# Mutations in a nanobody designed against a UspA domain protein

The target was a UspA domain protein from Spirochaetales.

Target sequence: MCPFSHILLLLDCSLVDHAIIPKIIDMSRCGNGRVTLAHVVHSHTIDQDRALKAKADRFLDPVLKQFRDAGINAEKLLLSGEPEKELVKEIGEGDYDLVAMATHGHKTFSDILFGSVSDYLKHETDVPLLMVRGK

Starting nanobody, numbered sequentially like the target: EVQLQESGGGLVQAGGSLRLSCAASGRTDNLLFLGWFRQAPGKEREFVAEILTFVGTKYYADSVKGRFTISRDNAKNTVYLQMNSLKPEDTAVYYCAASENADNDYDYWGQGTQVTVSS

Backbone model:
């Protein structure tokens, strides 16, 4: 009995993600939900974009394996562009019923992204937001 | 800030083995990637190996797979590179590197240690 059928898990690809990944795994053990692991790379050249995506994949692939080893239907979504814009677009176009993310609590970039996502959800959708403060 | 100090470089015969160490100090709790790079004379710095602190997953350049092993001692904040079956082509300055996230190049670098493999 999954409380959510399709979770969008927004990953920073840093150690702050450790605060939220186990919680989403525990929440999703019911067996019939989906989890999309999303990250946005922000690059200025094609070569930089390729390099950043490759590095993000080296973080995301082990995380995806953790979800799948727990029996969870999971996939990764690696986007390019402005994080705020790309994530808002994905939330609006997707079929997610939960958006989940961790924040540093005082890290400026992570806090700005949280603000933009929460403003969008509050004004434009009924999709709940789960926020976990990282250490 | 994080400080990295390599050790263990030297001269070795082809086919031999060498173990590099990298001691990390300072604010090490946030490090996500720890790795080794190398730079041969006249060449660009190239990736050798890395280990993810989060889950311990290891990645290697194709040129060293099966010959080199990266490992970490969390208690000592030390990363190792075990280099076996060394070839003259492995001659380079080896750099320890560390990164706090996947969005950047490596943030912290050591000063390098010379490895020379004679034929």
């Amino acid at each position: 009995m999954c409380p959510f059928s399709h979770i969008l898990l927004l990953l920073d690809c840093s150690l702050v993600d450790h605060a939220i990944i186990p919680k989403i795994i525990d929440m999703s053990r019911c067996g019939n939900g989906r989890v999309t692991l999303a990250h946005v790379v922000h690059s200025h050249t094609i070569d930089q974009d390729r390099a950043l995506k490759a590095k993000a994949d080296r973080f995301l692939d082990p995380v995806l394996k953790q979800f799948r080893d727990a029996g969870i239907n999971a996939e990764k979504l690696l986007l390019s562009g402005e994080p705020e814009k790309e994530l808002v677009k994905e939330i609006g176009e997707g079929d997610y019923d939960l958006v989940a993310m961790a924040t540093h609590g005082h890290k400026t970039f992570s806090d700005i992204l949280f603000g933009s996502v929460s403003d969008y959800l509050k004004h434009e959708t009924d999709v709940p937001l789960l926020m976990v403060r990282g250490k | 800030e994080v400080q990295l100090q390599e050790s263990g470089g030297g001269l070795v015969q082809a086919g031999g083995s060498l173990r590099l160490s990298c001691a990390a100090s300072g604010r090490t709790d946030n490090l996500l990637f720890l790795g080794w790079f190398r730079q041969a004379p006249g060449k660009e710095r190239e990736f050798v190996a890395e280990i993810l602190t989060f889950v311990g997953t290891k990645y290697y350049a194709d040129s060293v797979k099966g010959r080199f092993t990266i490992s970490r001692d969390n208690a000592k904040n030390t990363v190792y590179l075990q280099m076996n079956s060394l070839k003259p082509e492995d001659t380079a300055v080896y750099y320890c590197a560390a990164s706090e996230n996947a969005d950047n190049d490596y943030d912290y670098w050591g000063q390098g240690t010379q490895v020379t493999v004679s034929s």

All structures and changes in binding described here were predicted by computation, and none was measured.

## Trial 1: D105E

D105E, in the binder's CDR3, outperformed the starting design in silico and became the incumbent. The aspartate had only grazed target K55, and the longer glutamate brushed A51 and L52 as well. Elsewhere, binder L52 gained packing against target F59, and binder A102 against target C13. With the charge unchanged, the benefit may have come from these neighboring adjustments.

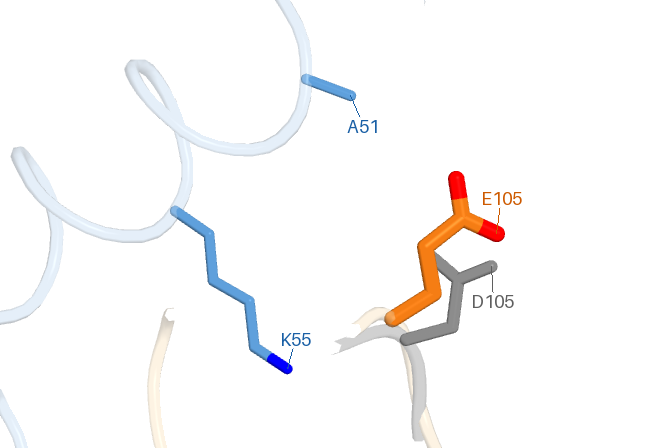
Binder mutation D105E near target A51 and K55, with the old side chain in gray, the new one in orange and target residues in blue. The close-ups each come from a single predicted structure, whose polar contacts are dashed; a bond that most other predictions lack is treated as absent in the text.

## Trial 2: Y59D

Y59D, in CDR2, underperformed the incumbent by a wide margin in silico. The tyrosine had packed against target R58 and hydrogen-bonded to its backbone, whereas the variant could not be placed reliably on the target. Although aspartate can pair with arginine, it was probably too short to replace either the ring or its hydroxyl.

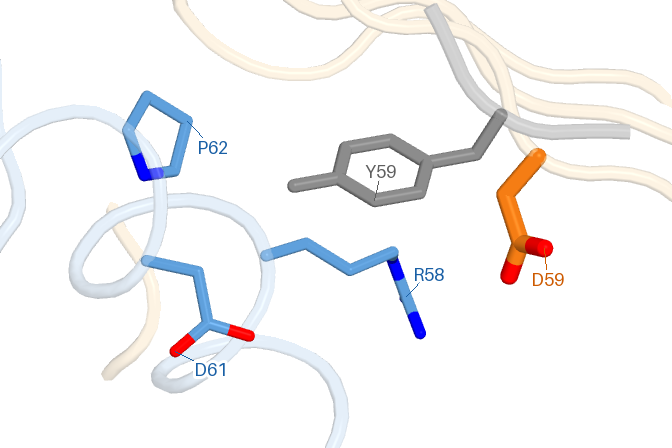
Binder mutation Y59D beside target R58, D61 and P62.

## Trial 3: F33S and T57V

Together, F33S in CDR1 and T57V in CDR2 underperformed in silico. Serine gave up the phenylalanine's packing on target K55, while valine lay against target P62 as threonine had. Binder F47 and Y106 picked up contacts with target R58, but packing was lost at binder L32, E50 and L52. Removing the ring was the likelier cause, though neither mutation was tested alone.

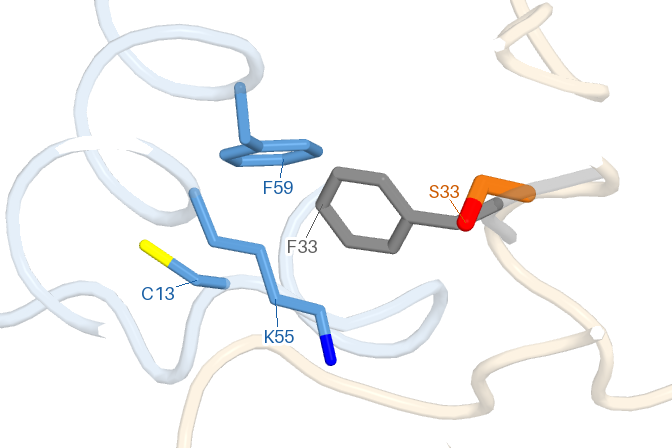
Binder mutation F33S with target C13, K55 and F59.

## Trial 4: D103K and N104T

The CDR3 pair D103K and N104T outperformed the incumbent in silico and was carried forward. Binder D103 had hydrogen-bonded to target H39 but sat near the like charge of target D12. Lysine formed a salt bridge with D12 and packed on H39. Binder position 104 kept its backbone hydrogen bond to target K55, and binder E105 gained one. Turning repulsion into attraction plausibly explained the gain, although the threonine may have contributed.

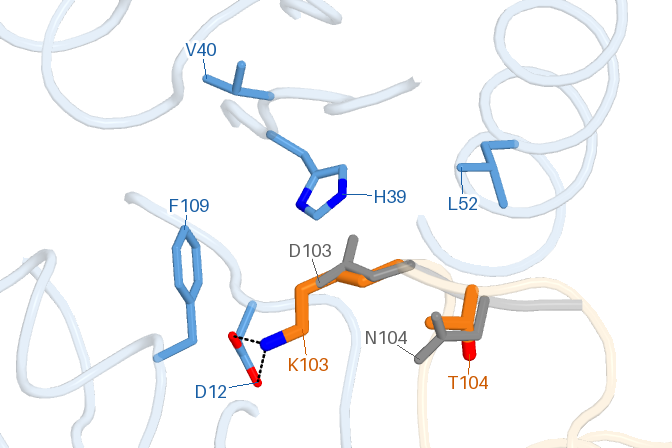
Binder mutations D103K and N104T with target D12, H39, V40, L52 and F109.

## Trial 5: E100D

In silico, the CDR3 mutation E100D underperformed. Glutamate had lightly touched target C13, S14 and L15, and aspartate reached only S14. Binder V55 gained packing on target P62, but binder L52, A102 and E105 lost contacts with target F59, A56 and K55, respectively. The shorter side chain may have acted indirectly, by shifting the loop.

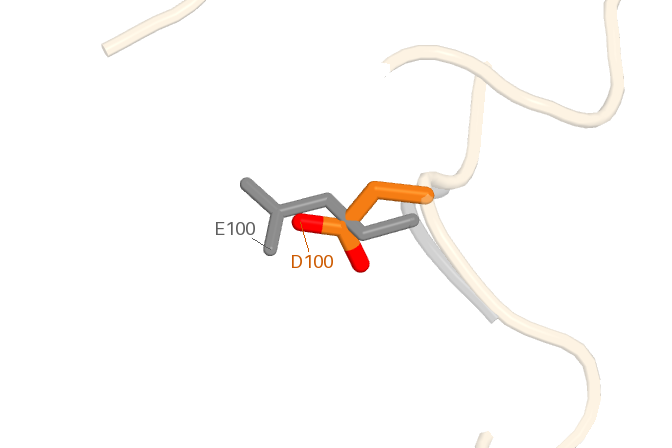
Binder mutation E100D, with no target residue close enough to be drawn.

## Trial 6: V55F and N101S

Combining V55F in CDR2 with N101S in CDR3 gave a new incumbent, which outperformed its predecessor in silico. Valine had scarcely reached target P62, whereas phenylalanine packed against target H18, F59, P62 and V63. Serine preserved the asparagine's packing on target S14 and its backbone hydrogen bond to target K55, while binder T57 lost its packing on P62. Covering a largely nonpolar patch with a ring seemed the main benefit, but the mutations were not separated.

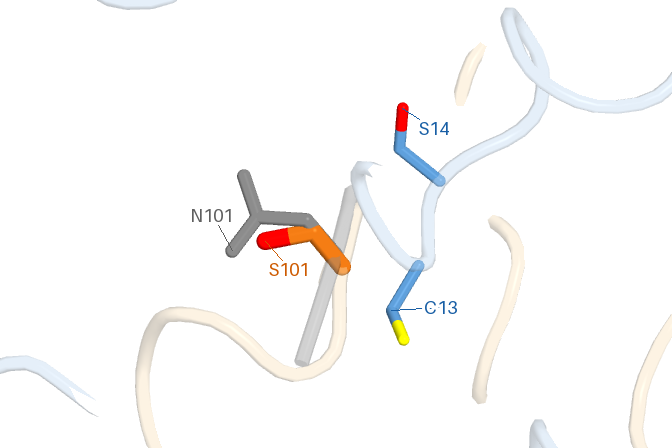
Binder mutation N101S beside target C13 and S14.

## Trial 7: F54V and S101Q

F54V in CDR2 and S101Q in CDR3 together underperformed severely in silico. Valine still packed on target H18. Glutamine made a hydrogen bond to target D12 but gave up the serine's contacts with target S14 and K55. Binder A102, K103 and E105 also lost contacts, suggesting that the longer side chain displaced CDR3, although a cost from the valine could not be excluded.

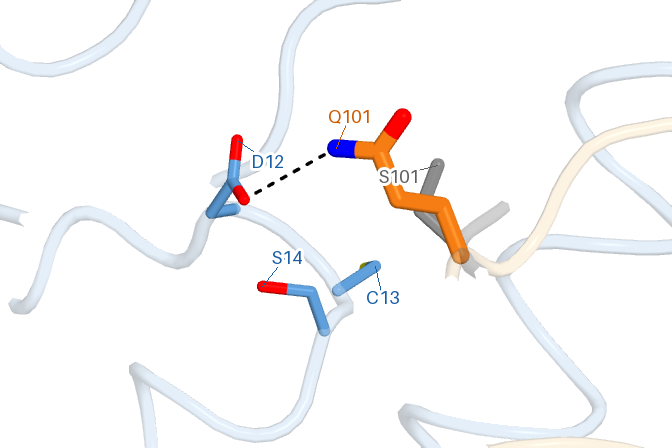
Binder mutation S101Q with target D12, C13 and S14.

## Trial 8: T53I and Y59F

A design with T53I and Y59F, both in CDR2, underperformed in silico. Isoleucine lost the threonine's faint contact with target L15. Phenylalanine still packed on target R58 but lacked the hydroxyl that had bonded to its backbone. Added packing at binder F33, E50 and T57 did not compensate. The hydroxyl therefore appeared useful, with the caveat that T53I may have shared the cost.

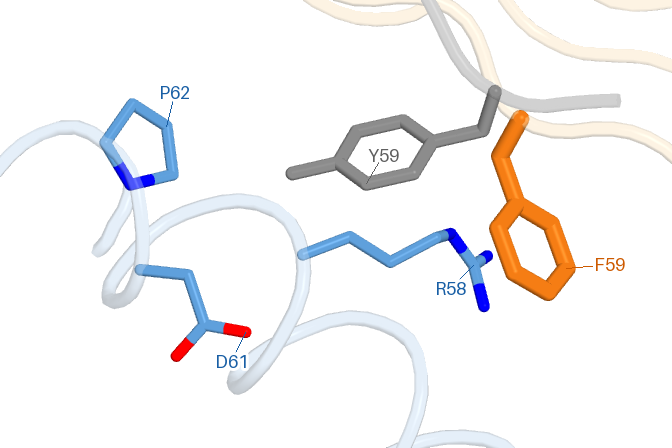
Binder mutation Y59F beside target R58, D61 and P62.

## Trial 9: Y59A and S101L

Pairing Y59A in CDR2 with S101L in CDR3 produced a variant that heavily underperformed in silico. No dependable binding arrangement was predicted. Alanine removed the ring and hydroxyl that had engaged target R58, and leucine added bulk where serine had fitted against target S14. Either could have been responsible, since both positions had been altered in earlier large losses.

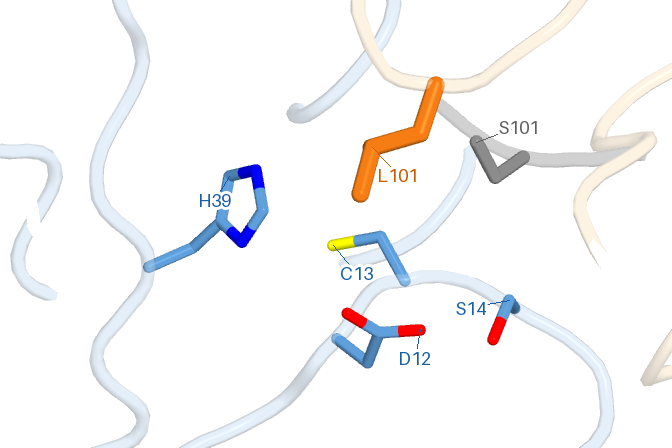
Binder mutation S101L with target D12, C13, S14 and H39.

## Trial 10: S99V

S99V, in CDR3, greatly underperformed the incumbent in silico. Serine had hydrogen-bonded to target K55, which valine's nonpolar side chain merely grazed. Binder F54 gained packing, but binder F55 came away from target H18 and F59, and binder S101 from target S14. A small polar residue seemed important for seating both loops.

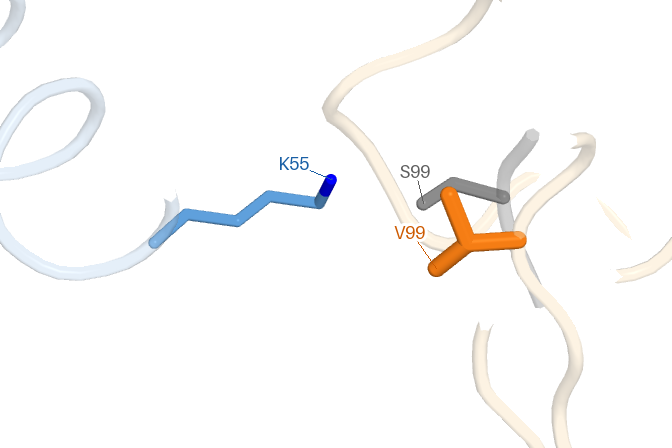
Binder mutation S99V beside target K55.

## Trial 11: F54S

The CDR2 mutation F54S roughly matched the incumbent in silico and was not retained. Serine packed on target H18, as phenylalanine had, and added a hydrogen bond to it. The ring was thus apparently dispensable, which pointed toward S101Q as the more damaging mutation in trial 7.

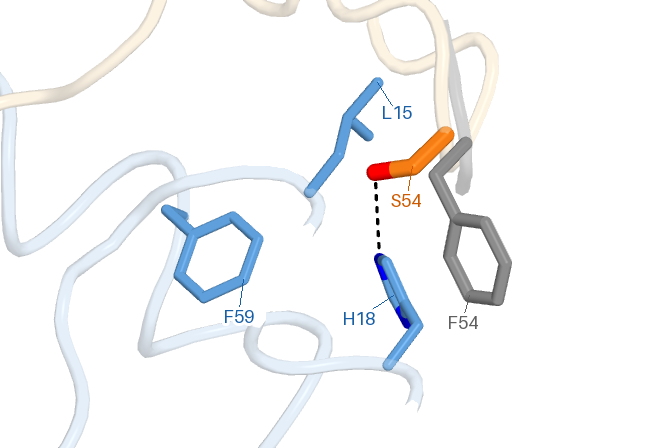
Binder mutation F54S with target L15, H18 and F59.

## Trial 12: L32A

With L32A in CDR1, the design outperformed the incumbent in silico and replaced it. Alanine kept the leucine's packing on target S14 and L15 but no longer reached target F59, against which binder F33 now packed. Binder F55 exchanged its contact with F59 for one with target Q66, and binder E105 lost its backbone bond to target K55. The smaller residue may have let the neighboring rings settle more favorably.

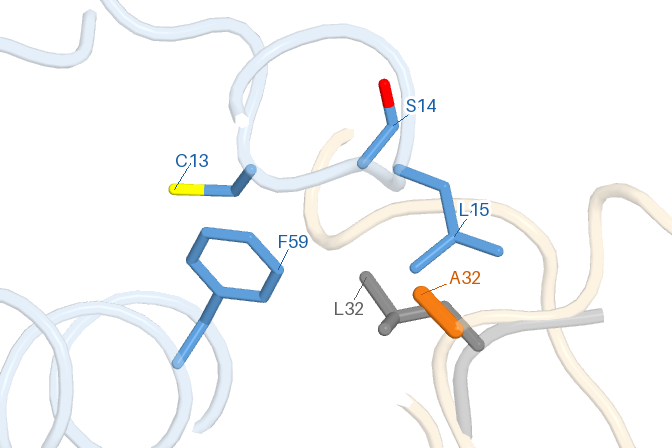
Binder mutation L32A with target C13, S14, L15 and F59.

## Trial 13: N30S and E50L

N30S in CDR1 with E50L in CDR2 underperformed drastically in silico. The variant had no trustworthy predicted placement. Binder N30 had only skimmed target L15, but binder E50 had formed a salt bridge with target R58. Leucine could not supply that charge, making E50L the stronger suspect.

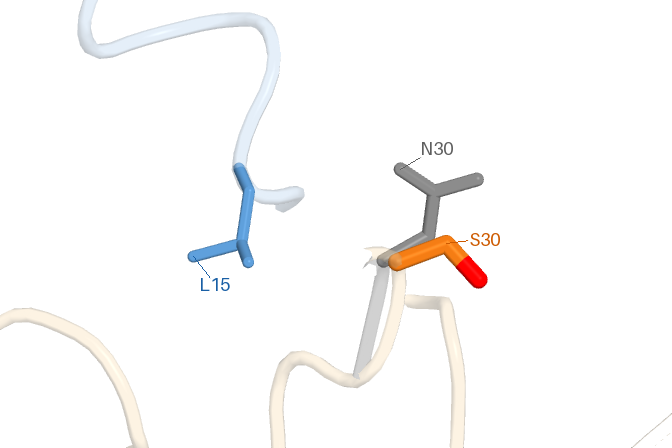
Binder mutation N30S near target L15, with the variant laid onto the incumbent's pose.

## Trial 14: A102T and T104L

The CDR3 mutations A102T and T104L jointly underperformed by a large margin in silico. Threonine at binder position 102 kept the packing on target C13, K55 and A56 and hydrogen-bonded to target H39, but the bond between the binder backbone and that of C13 disappeared. Leucine retained the backbone bond to K55, while binder K103 lost its packing on target D12. The site at 102 may have been too tight for a branched residue, though the leucine's role was unresolved.

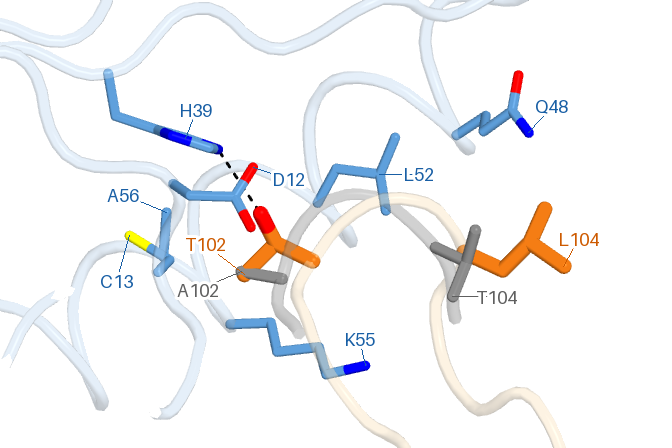
Binder mutations A102T and T104L among target D12, C13, H39, Q48, L52, K55 and A56.

## Trial 15: S99T

S99T, in CDR3, underperformed in silico. Despite keeping a hydroxyl, threonine lost the serine's hydrogen bond to target K55. Binder S101 also lost its backbone bond to K55, and binder F55 its packing on target H18, while binder L52 and F54 gained packing. Threonine and valine both branch next to the backbone, so that shape probably fitted poorly here, with threonine's polarity perhaps softening the penalty.

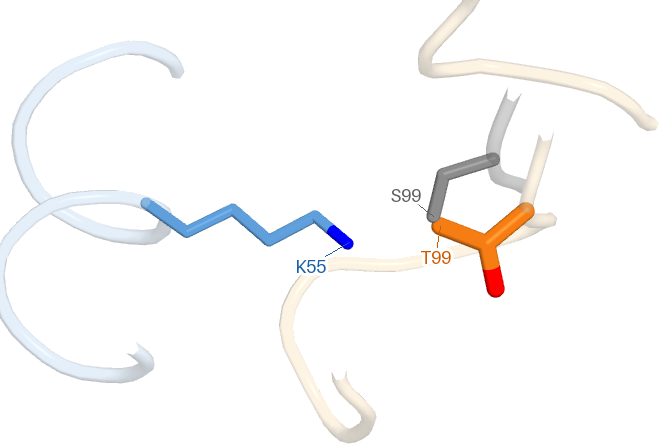
Binder mutation S99T beside target K55.

## Trial 16: F54Y and F55L

The CDR2 pair F54Y and F55L performed on a par with the incumbent in silico and was not adopted. Tyrosine extended the packing at binder position 54 from target H18 to I21 and V63. Leucine held target P62 and V63 but lost H18 and Q66, and binder L52 regained target F59. Gains and losses across this patch may have canceled.

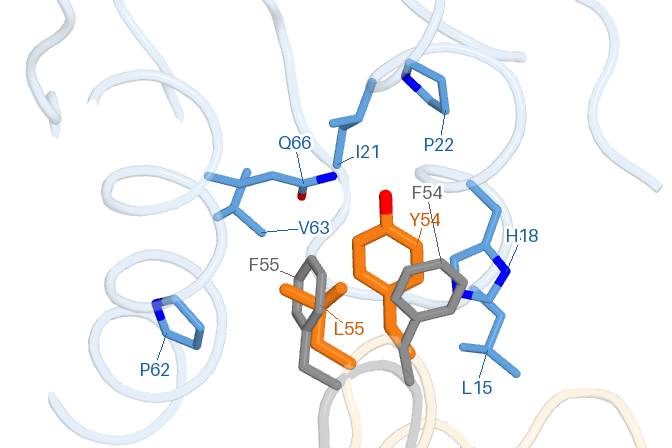
Binder mutations F54Y and F55L with target L15, H18, I21, P22, P62, V63 and Q66.

## Trial 17: E50G

In silico, E50G in CDR2 underperformed sharply. Glycine removed the side chain that had formed a salt bridge with target R58, and the complex could no longer be modeled with confidence. Added backbone flexibility may have mattered, but the similar result with leucine in trial 13 suggested that the lost charge was the common cause.

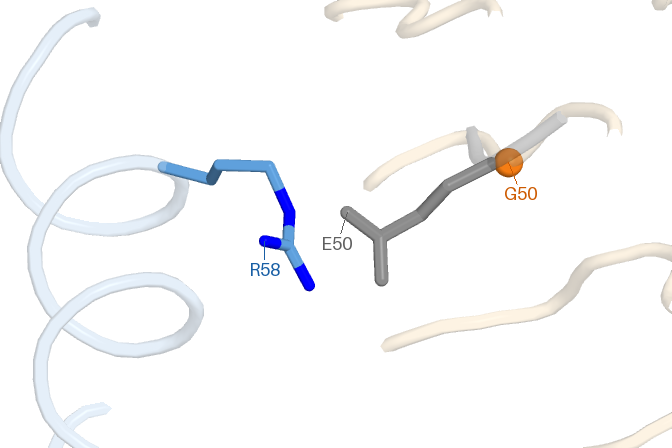
Binder mutation E50G beside target R58, with the variant laid onto the incumbent's pose.

## Trial 18: F33I

F33I, in CDR1, underperformed the incumbent in silico. Isoleucine packed on target K55 and F59 just as phenylalanine had, and binder L52 and K103 gained packing, so the contacts did not explain the decline. Taken with the serine variant in trial 3, the result hinted that a flat aromatic ring suited this surface.

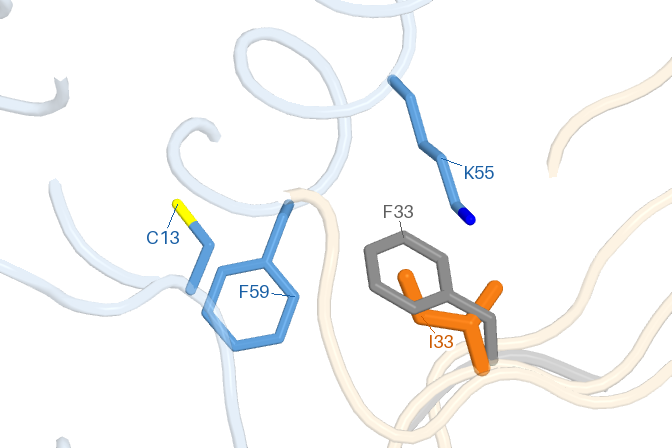
Binder mutation F33I with target C13, K55 and F59.

## The final design

The best design was the incumbent from trial 12, which carried L32A, V55F, N101S, D103K, N104T and D105E. It far outperformed the starting nanobody in silico, and its interface was predicted with confidence.

Final sequence: EVQLQESGGGLVQAGGSLRLSCAASGRTDNLAFLGWFRQAPGKEREFVAEILTFFGTKYYADSVKGRFTISRDNAKNTVYLQMNSLKPEDTAVYYCAASESAKTEYDYWGQGTQVTVSS

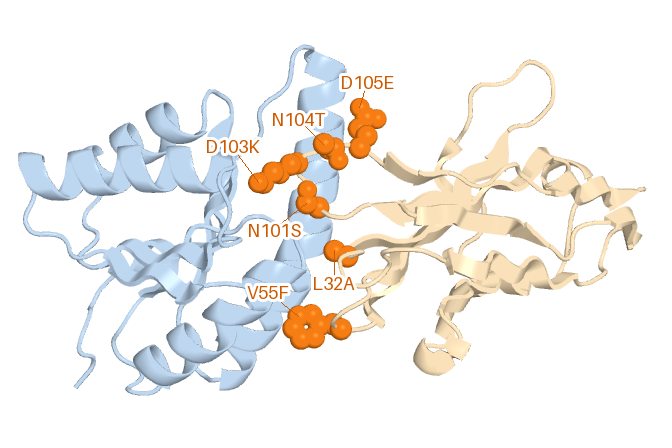
The final complex, with the target in pale blue, the binder in pale orange and side chains that differ from the start as orange spheres.

## What the predictions favored against this target

The predicted interface rested largely on charged target residues. Target R58 was best served by binder E50, which supplied a salt bridge, and binder Y59, which supplied a ring and a hydroxyl. Target K55 accepted hydrogen bonds from binder S99 and the CDR3 backbone at 101 and 104, in the sense of being their shared partner, while binder F33 packed against it and target F59. Near target D12, the predictions favored lysine over aspartate at binder position 103, although that mutation was tested only alongside N104T.

Elsewhere, size and shape appeared decisive. The predictions favored small residues at binder positions 32, 101 and 102, against target C13 to L15, and a large nonpolar residue at binder position 55, over target P62 and V63. Glutamate was preferred to aspartate at binder positions 100 and 105, whereas position 54 tolerated varied side chains. The changes to avoid were removing the charge at binder position 50, replacing the tyrosine at 59 or the ring at 33, branching at 99 and, less certainly, adding bulk at 101 or 102.